The target is the DUF2199 domain-containing protein from an Omnitrophica bacterium.

Target sequence: MNEERRICSVCGEFHPQAEMELAFRRPDLVCELPVAEREADCLESDDICILRKEHYFIRAVLPMPVADRKEPYRIGLWVEVDKVDFQRVHALWDDPAQADEPPFAVRIANHIPQLPQTLGLSASLQLTGRTTRPEISIGDPAHPLYTEQQDGIDMGRIDEYNHLF

Starting design, an 88-residue minibinder: MARILRELRNFLRQLAEVAEEMERARDPEERREARRRFIDLVIDAFFFIRANRDSLSDEDNQRIYRILRSYARRLGLEDILDMLEGRR

In silico complex, binder last:
């Protein structure tokens, strides 16, 4: 039985590479707020964030194929939608046919440090079912993240993504 | 305190109106519209609690939450509250 093992260069502890995926706790706009303002101005849950009834965010996953492996690498991140689309997603939240809804136009709400600026990057959001998080497809072919999502990444690239913890 | 009670009363009236609209909806589009209004009202309630946190007790907050859940349960929409609270 061979598991690829790595010692984290930041903390010095053993982390099995296949168990780690990059994830963002909050949209960047919310992370930038002082705690007192966040507590007053944001409504947050595991899957949504609403800032001042002006910005509407949904938690999603960005899947990327991995060479020589069936399971994708998934970045957990936030997207911004306009209010009308947010209301539609919310209304479909418990609908067993939600995946039939066409994808929503969204913008990435986190910057991924291993990439050129991703904050504001155009994407689409596909609802996937009542018990699964929506999935993101990058919409700008000029951004390297689009190419990685289309072509896939290798284990070395996964290690680069995972070094932000 | 008079402003908070007035806003709460107006909020409760709107909840009752939406519940009646959903129960009387004749087609899927009318039901979807009422559902959108319910979602908006629930969001407004969560922000109302935050805006008045210095004036509302924990007991007041729990009462407002219980009223919201009672309407949500009546309408079969408890998942809307669960989504905002992080319960799925």
């Amino acid at each position: 039985m061979n598991e690829e093992r790595r010692i984290c260069s930041v903390c010095g502890e053993f982390h099995p590479q296949a168990e780690m995926e990059l994830a963002f706790r909050r949209p960047d706009l919310v992370c930038e707020l002082p705690v007192a303002e966040r507590e007053a101005d944001c409504l947050e849950s595991d899957d949504i964030c609403i800032l001042r009834k002006e910005h509407y965010f949904i938690r999603a996953v960005l899947p990327m194929p991995v060479a020589d492996r069936k399971e994708p690498y998934r970045i957990g991140l936030w997207v911004e939608v306009d209010k009308v689309d947010f209301q539609r997603v919310h209304a479909l939240w418990d609908d067993p046919a939600q995946a039939d809804e066409p994808p929503f136009a969204v913008r990435i709400a986190n910057h991924i440090p291993q990439l050129p600026q991703t904050l504001g990057l155009s994407a689409s959001l596909q609802l996937t079912g009542r018990t699964t998080r929506p999935e993101i497809s990058i919409g700008d072919p000029a951004h390297p993240l689009y190419t990685e999502q289309q072509d896939g990444i290798d284990m070395g690239r996964i290690d680069e993504y995972n070094h932000l913890f | 305190m008079a402003r908070i009670l007035r806003e709460l009363r107006n909020f409760l009236r709107q909840l009752a109106e939406v519940a009646e609209e959903m129960e009387r909806a004749r087609d899927p589009e009318e039901r979807r519209e009422a559902r959108r209004r319910f979602i908006d009202l629930v969001i407004d309630a969560f922000f109302f609690i935050r805006a008045n946190r210095d004036s509302l007790s924990d007991e007041d907050n729990q009462r407002i939450y219980r009223i919201l859940r009672s309407y949500a349960r009546r309408l079969g929409l408890e998942d809307i509250l669960d989504m905002l609270e992080g319960r799925r």

The structures and the direction of every change in binding described here were computed, and no measurement has confirmed them.

The starting design serves as the first template. The first design makes three changes to it: p.Phe47Tyr and p.Arg50Phe in the binder's second helix, and p.Arg88Glu at the end of the chain. It is expected to be a weaker binder, so the template stays. Tyrosine adds a hydroxyl to the ring at 47, phenylalanine removes a positive charge at 50, and glutamate reverses the charge at 88. The model places neither version on the target reliably, so the contacts cannot say which of these matters.

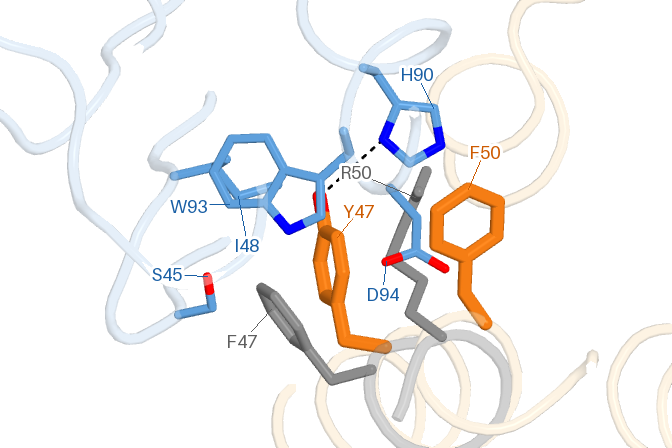
Close-up of p.Phe47Tyr and p.Arg50Phe, with the old binder laid onto the new pose: old side chains gray, new ones orange, and the target's Ser45, Ile48, His90, Trp93 and Asp94 blue. Each close-up shows one of several predicted models, with close polar atoms joined by dashes; the discussion ignores those that don't recur across predictions.

The next design carries p.Asp44Tyr and p.Phe46Asp, two close neighbors in the second helix. Predicted affinity falls, and the template is kept. The pair moves a negative charge: an acid gives way to an aromatic ring at 44, and a ring gives way to an acid at 46. Again there is no dependable placement before or after, so the loss cannot be assigned to either position.

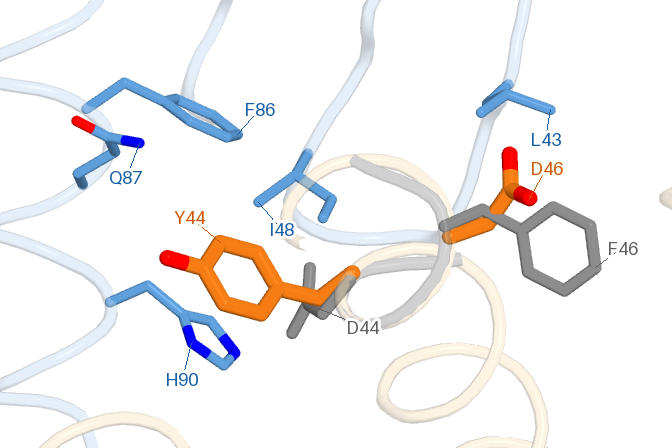
Close-up of p.Asp44Tyr and p.Phe46Asp, with the old binder laid onto the new pose; the target residues drawn are Leu43, Ile48, Phe86, Gln87 and His90.

Still in the second helix, another design combines p.Arg35Tyr with p.Phe47Val. This too is predicted to diminish binding, and the template does not move. Position 35 loses its positive charge, while position 47 remains hydrophobic but gives up its large ring for a small branched side chain. A loss of buried surface at 47 is possible, but without a trustworthy pose it remains a guess.

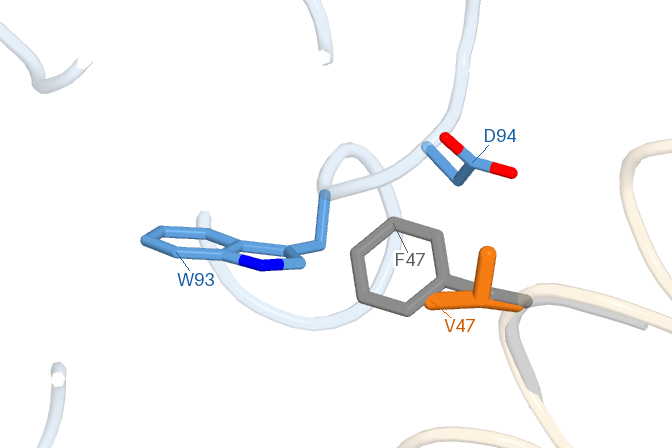
Close-up of p.Phe47Val, with the old binder laid onto the new pose; the target's Trp93 and Asp94 are drawn.

Here one change falls in the second helix, p.Asp40Gln, and one in the fourth, p.Ile80Leu. The result is expected to be a weaker binder than the template, which is retained. Glutamine is close to aspartate in shape but carries no charge; leucine is as greasy as isoleucine, with its branch in a different place. Neither version has a settled position on the target, and the contacts offer no explanation.

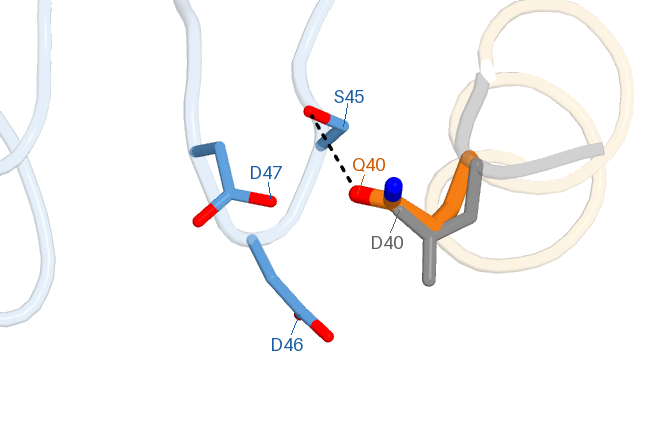
Close-up of p.Asp40Gln, with the old binder laid onto the new pose; the target's Ser45, Asp46 and Asp47 are drawn.

Position 40 is changed again, now as p.Asp40Phe, together with p.Asp79Glu in the fourth helix. Predicted affinity is about level with the template, which stays in place. This time the model does show contacts for the new side chains. Phe40 lies against the target's Lys83, Phe86 and Gln87. Glu79 hydrogen-bonds through its side chain to Ser45 and to the backbone of Ile48, and it also touches Ile48 and Trp93. It sits near the target's Asp47 as well, and repulsion between these two acids may offset some of the gain. The template has no comparable pose to set beside this one.

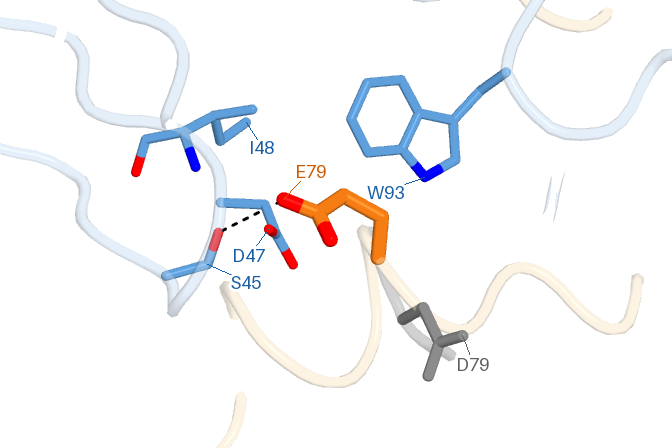
Close-up of p.Asp79Glu, with the old binder laid onto the new pose; the target's Ser45, Asp47, Ile48 and Trp93 are drawn.

The following design pairs p.Phe47Leu in the second helix with p.Leu84Lys in the fourth. Binding is predicted to weaken, and the template is unchanged. At 47 a ring becomes a smaller aliphatic chain; at 84 a hydrophobic residue becomes a charged one. A lysine would be costly if position 84 faces a greasy patch, but no reliable contacts are available to test that, and the two changes cannot be separated.

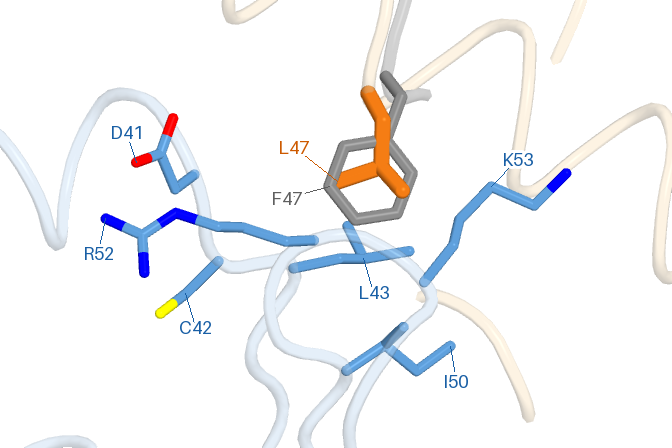
Close-up of p.Phe47Leu; the target residues drawn are Asp41, Cys42, Leu43, Ile50, Arg52 and Lys53.

A single change comes next: p.Ile80Gln, in the fourth helix. It is predicted to boost binding by a large margin, and this design becomes the new template. Isoleucine had no dependable contacts to describe. Gln80 now rests against the target's Leu43 and Glu44, and its side chain hydrogen-bonds to the backbone of Glu44. The likely reason is polarity: glutamine can make such a bond, while isoleucine, or the leucine tried earlier, cannot. Because nothing else was altered, the predicted gain belongs to this position.

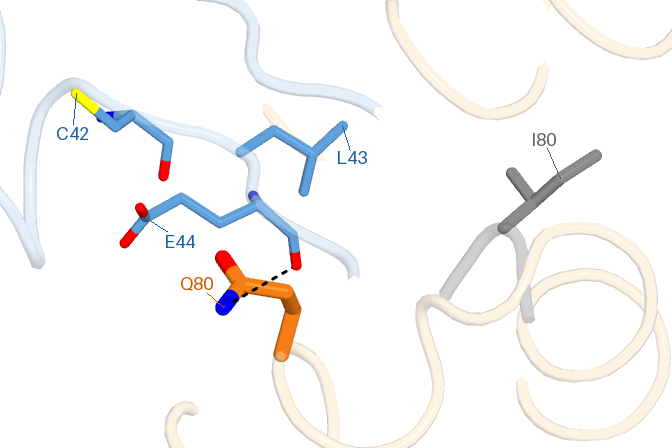
Close-up of p.Ile80Gln, with the old binder laid onto the new pose; the target's Cys42, Leu43 and Glu44 are drawn.

Three changes are now made to that template: p.Ile39Leu and p.Arg50Lys in the second helix, and p.Asp79Lys in the fourth. The design is expected to be a stronger binder and takes over as the template. Leu39 keeps its contact with the target's His90 and adds Ala91. Arg50 had a side-chain hydrogen bond to the backbone of Cys42; Lys50 keeps it, adds one to the backbone of Glu39, and lies against Cys42 and Leu43. Asp79 had no steady contact, whereas Lys79 reaches the target's Asp94, where opposite charges plausibly help.

The whole pose shifts too. The binder's Arg35 gains a side-chain hydrogen bond to the backbone of Ala91, and Gln80 now touches His90 and bonds to it through its own backbone. In exchange, the binder's Glu29 loses a salt bridge with the target's Arg88, and Arg32 loses its contacts with Ala91 and Leu92. With so much moving together, no single change can claim the gain.

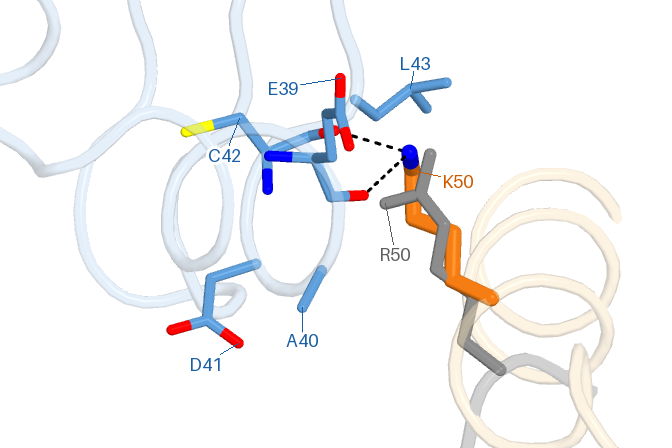
Close-up of p.Arg50Lys; the target residues drawn are Glu39, Ala40, Asp41, Cys42 and Leu43.

Position 79 is then taken alone, as p.Lys79Leu. Predicted affinity falls, so the lysine version remains the template. Leu79 still touches the target's Asp94, and the neighboring Gln80 even gains a contact with it. The number of neighbors therefore does not account for the loss. Charge probably does: leucine has nothing to offer an acid, while lysine's positive charge suits one.

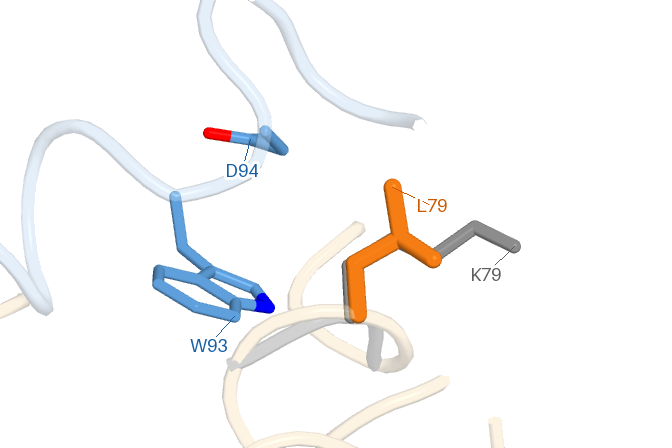
Close-up of p.Lys79Leu; the target's Trp93 and Asp94 are drawn.

Another design brings together p.Asp44Glu and p.Phe47Thr in the second helix and p.Arg87Ser in the loop near the end of the chain. It is predicted to be a far weaker binder, and the template holds. In the template, Asp44 forms a salt bridge with the target's Lys53, Phe47 lies against Leu43, Ile50 and Lys53, and Arg87 makes only a marginal contact with Asp47. Once changed, the binder no longer has a dependable placement. Threonine is smaller and more polar than phenylalanine, which may leave the hydrophobic neighbors of position 47 poorly covered, though the three changes are not tested apart.

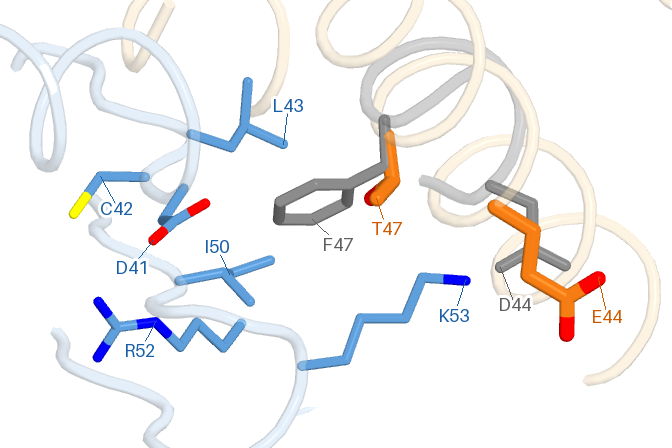
Close-up of p.Phe47Thr and p.Asp44Glu, with the variant laid onto the earlier design's pose; the target residues drawn are Asp41, Cys42, Leu43, Ile50, Arg52 and Lys53.

Two conservative changes in the second helix follow, p.Ile43Val and p.Ile49Met. Together they are predicted to improve binding, and the design becomes the template. Val43 touches the target's Ile50 just as Ile43 did. Position 49 has no steady contact with the target in either form. Elsewhere, the binder's Asp40 loses a side-chain hydrogen bond to Gln87, which would not be expected to help. The contacts leave this gain unexplained.

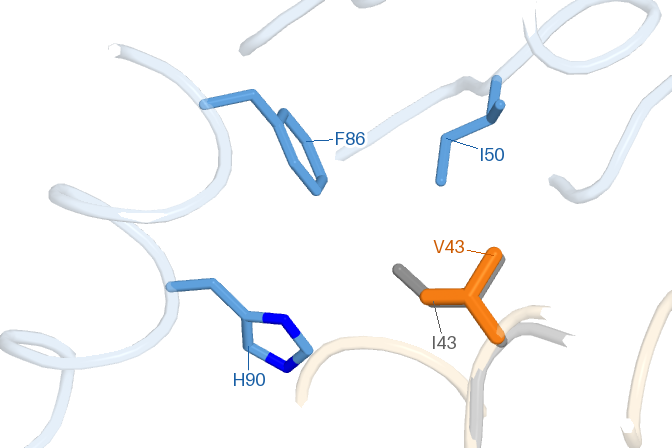
Close-up of p.Ile43Val; the target's Ile50, Phe86 and His90 are drawn.

Two adjacent arginines in the second helix are altered next: p.Arg35Lys and p.Arg36Ile. The design is expected to bind more strongly than the template and replaces it. Arg35 had a side-chain hydrogen bond to the backbone of the target's Ala91 and a salt bridge with Asp94. Lys35 keeps the hydrogen bond and settles against Ala91, but the salt bridge is gone. At 36, both arginine and isoleucine lie against Gln87. Nothing in these contacts clearly accounts for the improvement, and the two changes are not separated.

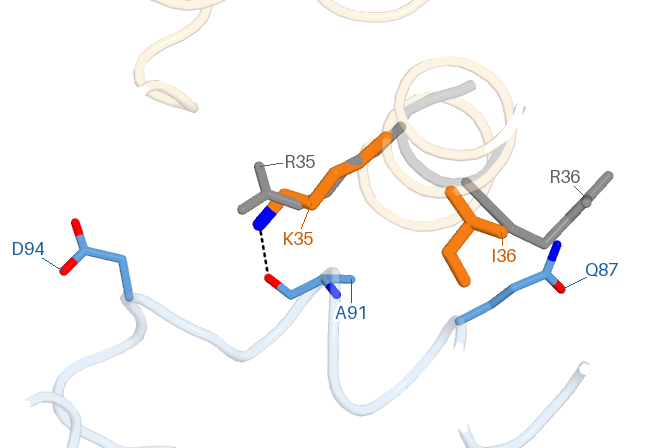
Close-up of p.Arg35Lys and p.Arg36Ile; the target's Gln87, Ala91 and Asp94 are drawn.

The next pair is p.Arg3Ala in the first helix and p.Phe46Leu in the second. Predicted affinity hardly differs from the template's, so the template stays. Position 3 has no steady contact with the target before or after. At 46, phenylalanine and leucine both lie against the target's Leu43, so one hydrophobic side chain seems able to stand in for the other. Small rearrangements go both ways: Val43, Phe47 and Lys79 each pick up a contact, while Lys50 loses one with Cys42 and Leu84 loses those with Leu43 and Ile48.

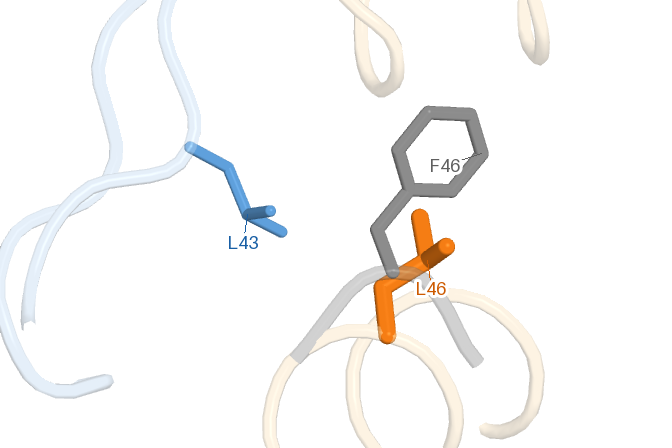
Close-up of p.Phe46Leu; the target's Leu43 is drawn.

A lone change in the first helix, p.Phe11Tyr, adds a hydroxyl to an aromatic ring. Binding is predicted to be essentially unchanged, and the template is kept. Neither side chain makes steady contact with the target, which fits the lack of effect.

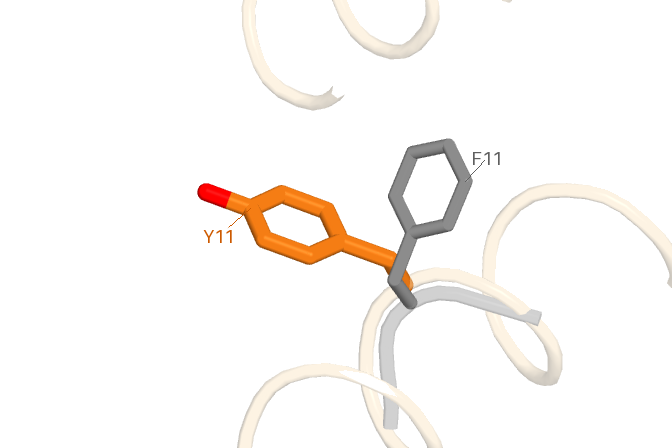
Close-up of p.Phe11Tyr; no target residue is close enough to be drawn.

The last design joins p.Phe47Pro in the second helix to p.Met83Tyr in the fourth. It is expected to be a far weaker binder, and the template stands. In the template, Phe47 lies against the target's Leu43, Ile50 and Lys53. Met83 touches Ile48, His90 and Trp93, and its backbone hydrogen-bonds to Ser45. After the changes no dependable placement remains. Proline tends to disrupt helices, which could be enough to upset the second helix, but the tyrosine came with it and its share is unknown.

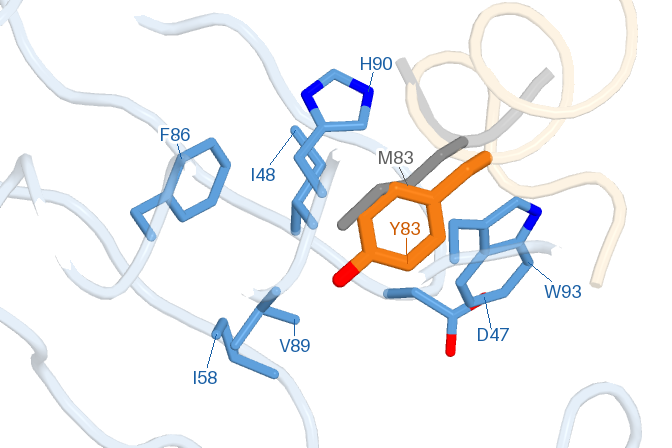
Close-up of p.Met83Tyr; the target residues drawn are Asp47, Ile48, Ile58, Phe86, Val89, His90 and Trp93.

The best design overall is therefore the one that introduced p.Arg35Lys and p.Arg36Ile, on top of the changes already carried at 39, 43, 49, 50, 79 and 80. It is predicted to be a far stronger binder than the starting design.

Final design: MARILRELRNFLRQLAEVAEEMERARDPEERREAKIRFLDLVVDAFFFMKANRDSLSDEDNQRIYRILRSYARRLGLEKQLDMLEGRR

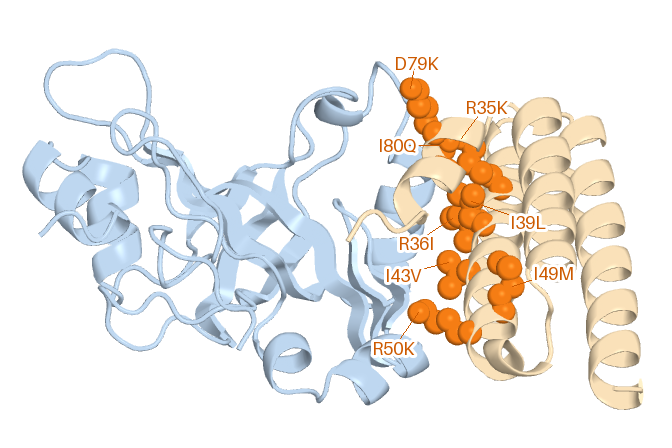
The whole final complex, with the target in pale blue, the binder in pale orange, and the side chains that differ from the starting design as orange spheres.

What does this target want from a binder? The predictions favor two helices, the second and the fourth, that together offer hydrophobic contact and well-placed polar groups.

In the second helix, the predictions favor phenylalanine at 47, against the target's Leu43, Ile50 and Lys53. Tyrosine, valine, leucine, threonine and proline were all predicted to be weaker there, though each arrived with other changes. Position 46 also meets Leu43 and seems to accept phenylalanine or leucine; aspartate appeared only in a weaker pair. Leucine at 39 and valine at 43 suit their hydrophobic surroundings. Aspartate at 44 faces the target's Lys53, and both replacements tried came in weaker designs. Lysine at 35 and 50 can hydrogen-bond to the target's backbone, a role that phenylalanine at 50 could not fill.

In the fourth helix, the two clearest lessons come from changes made alone. Position 80 favors glutamine over isoleucine, and position 79 favors lysine over leucine beside the target's Asp94. Methionine at 83 and leucine at 84 cover a mostly hydrophobic patch around Ile48; tyrosine at 83 and lysine at 84 appeared only in weaker designs, never alone.

The predictions advise against shrinking the ring at 47, putting a proline in the second helix, or giving up the polar side chain at 80 or the positive charge at 79. Changes far from the target, such as the one at position 11, are expected to matter little.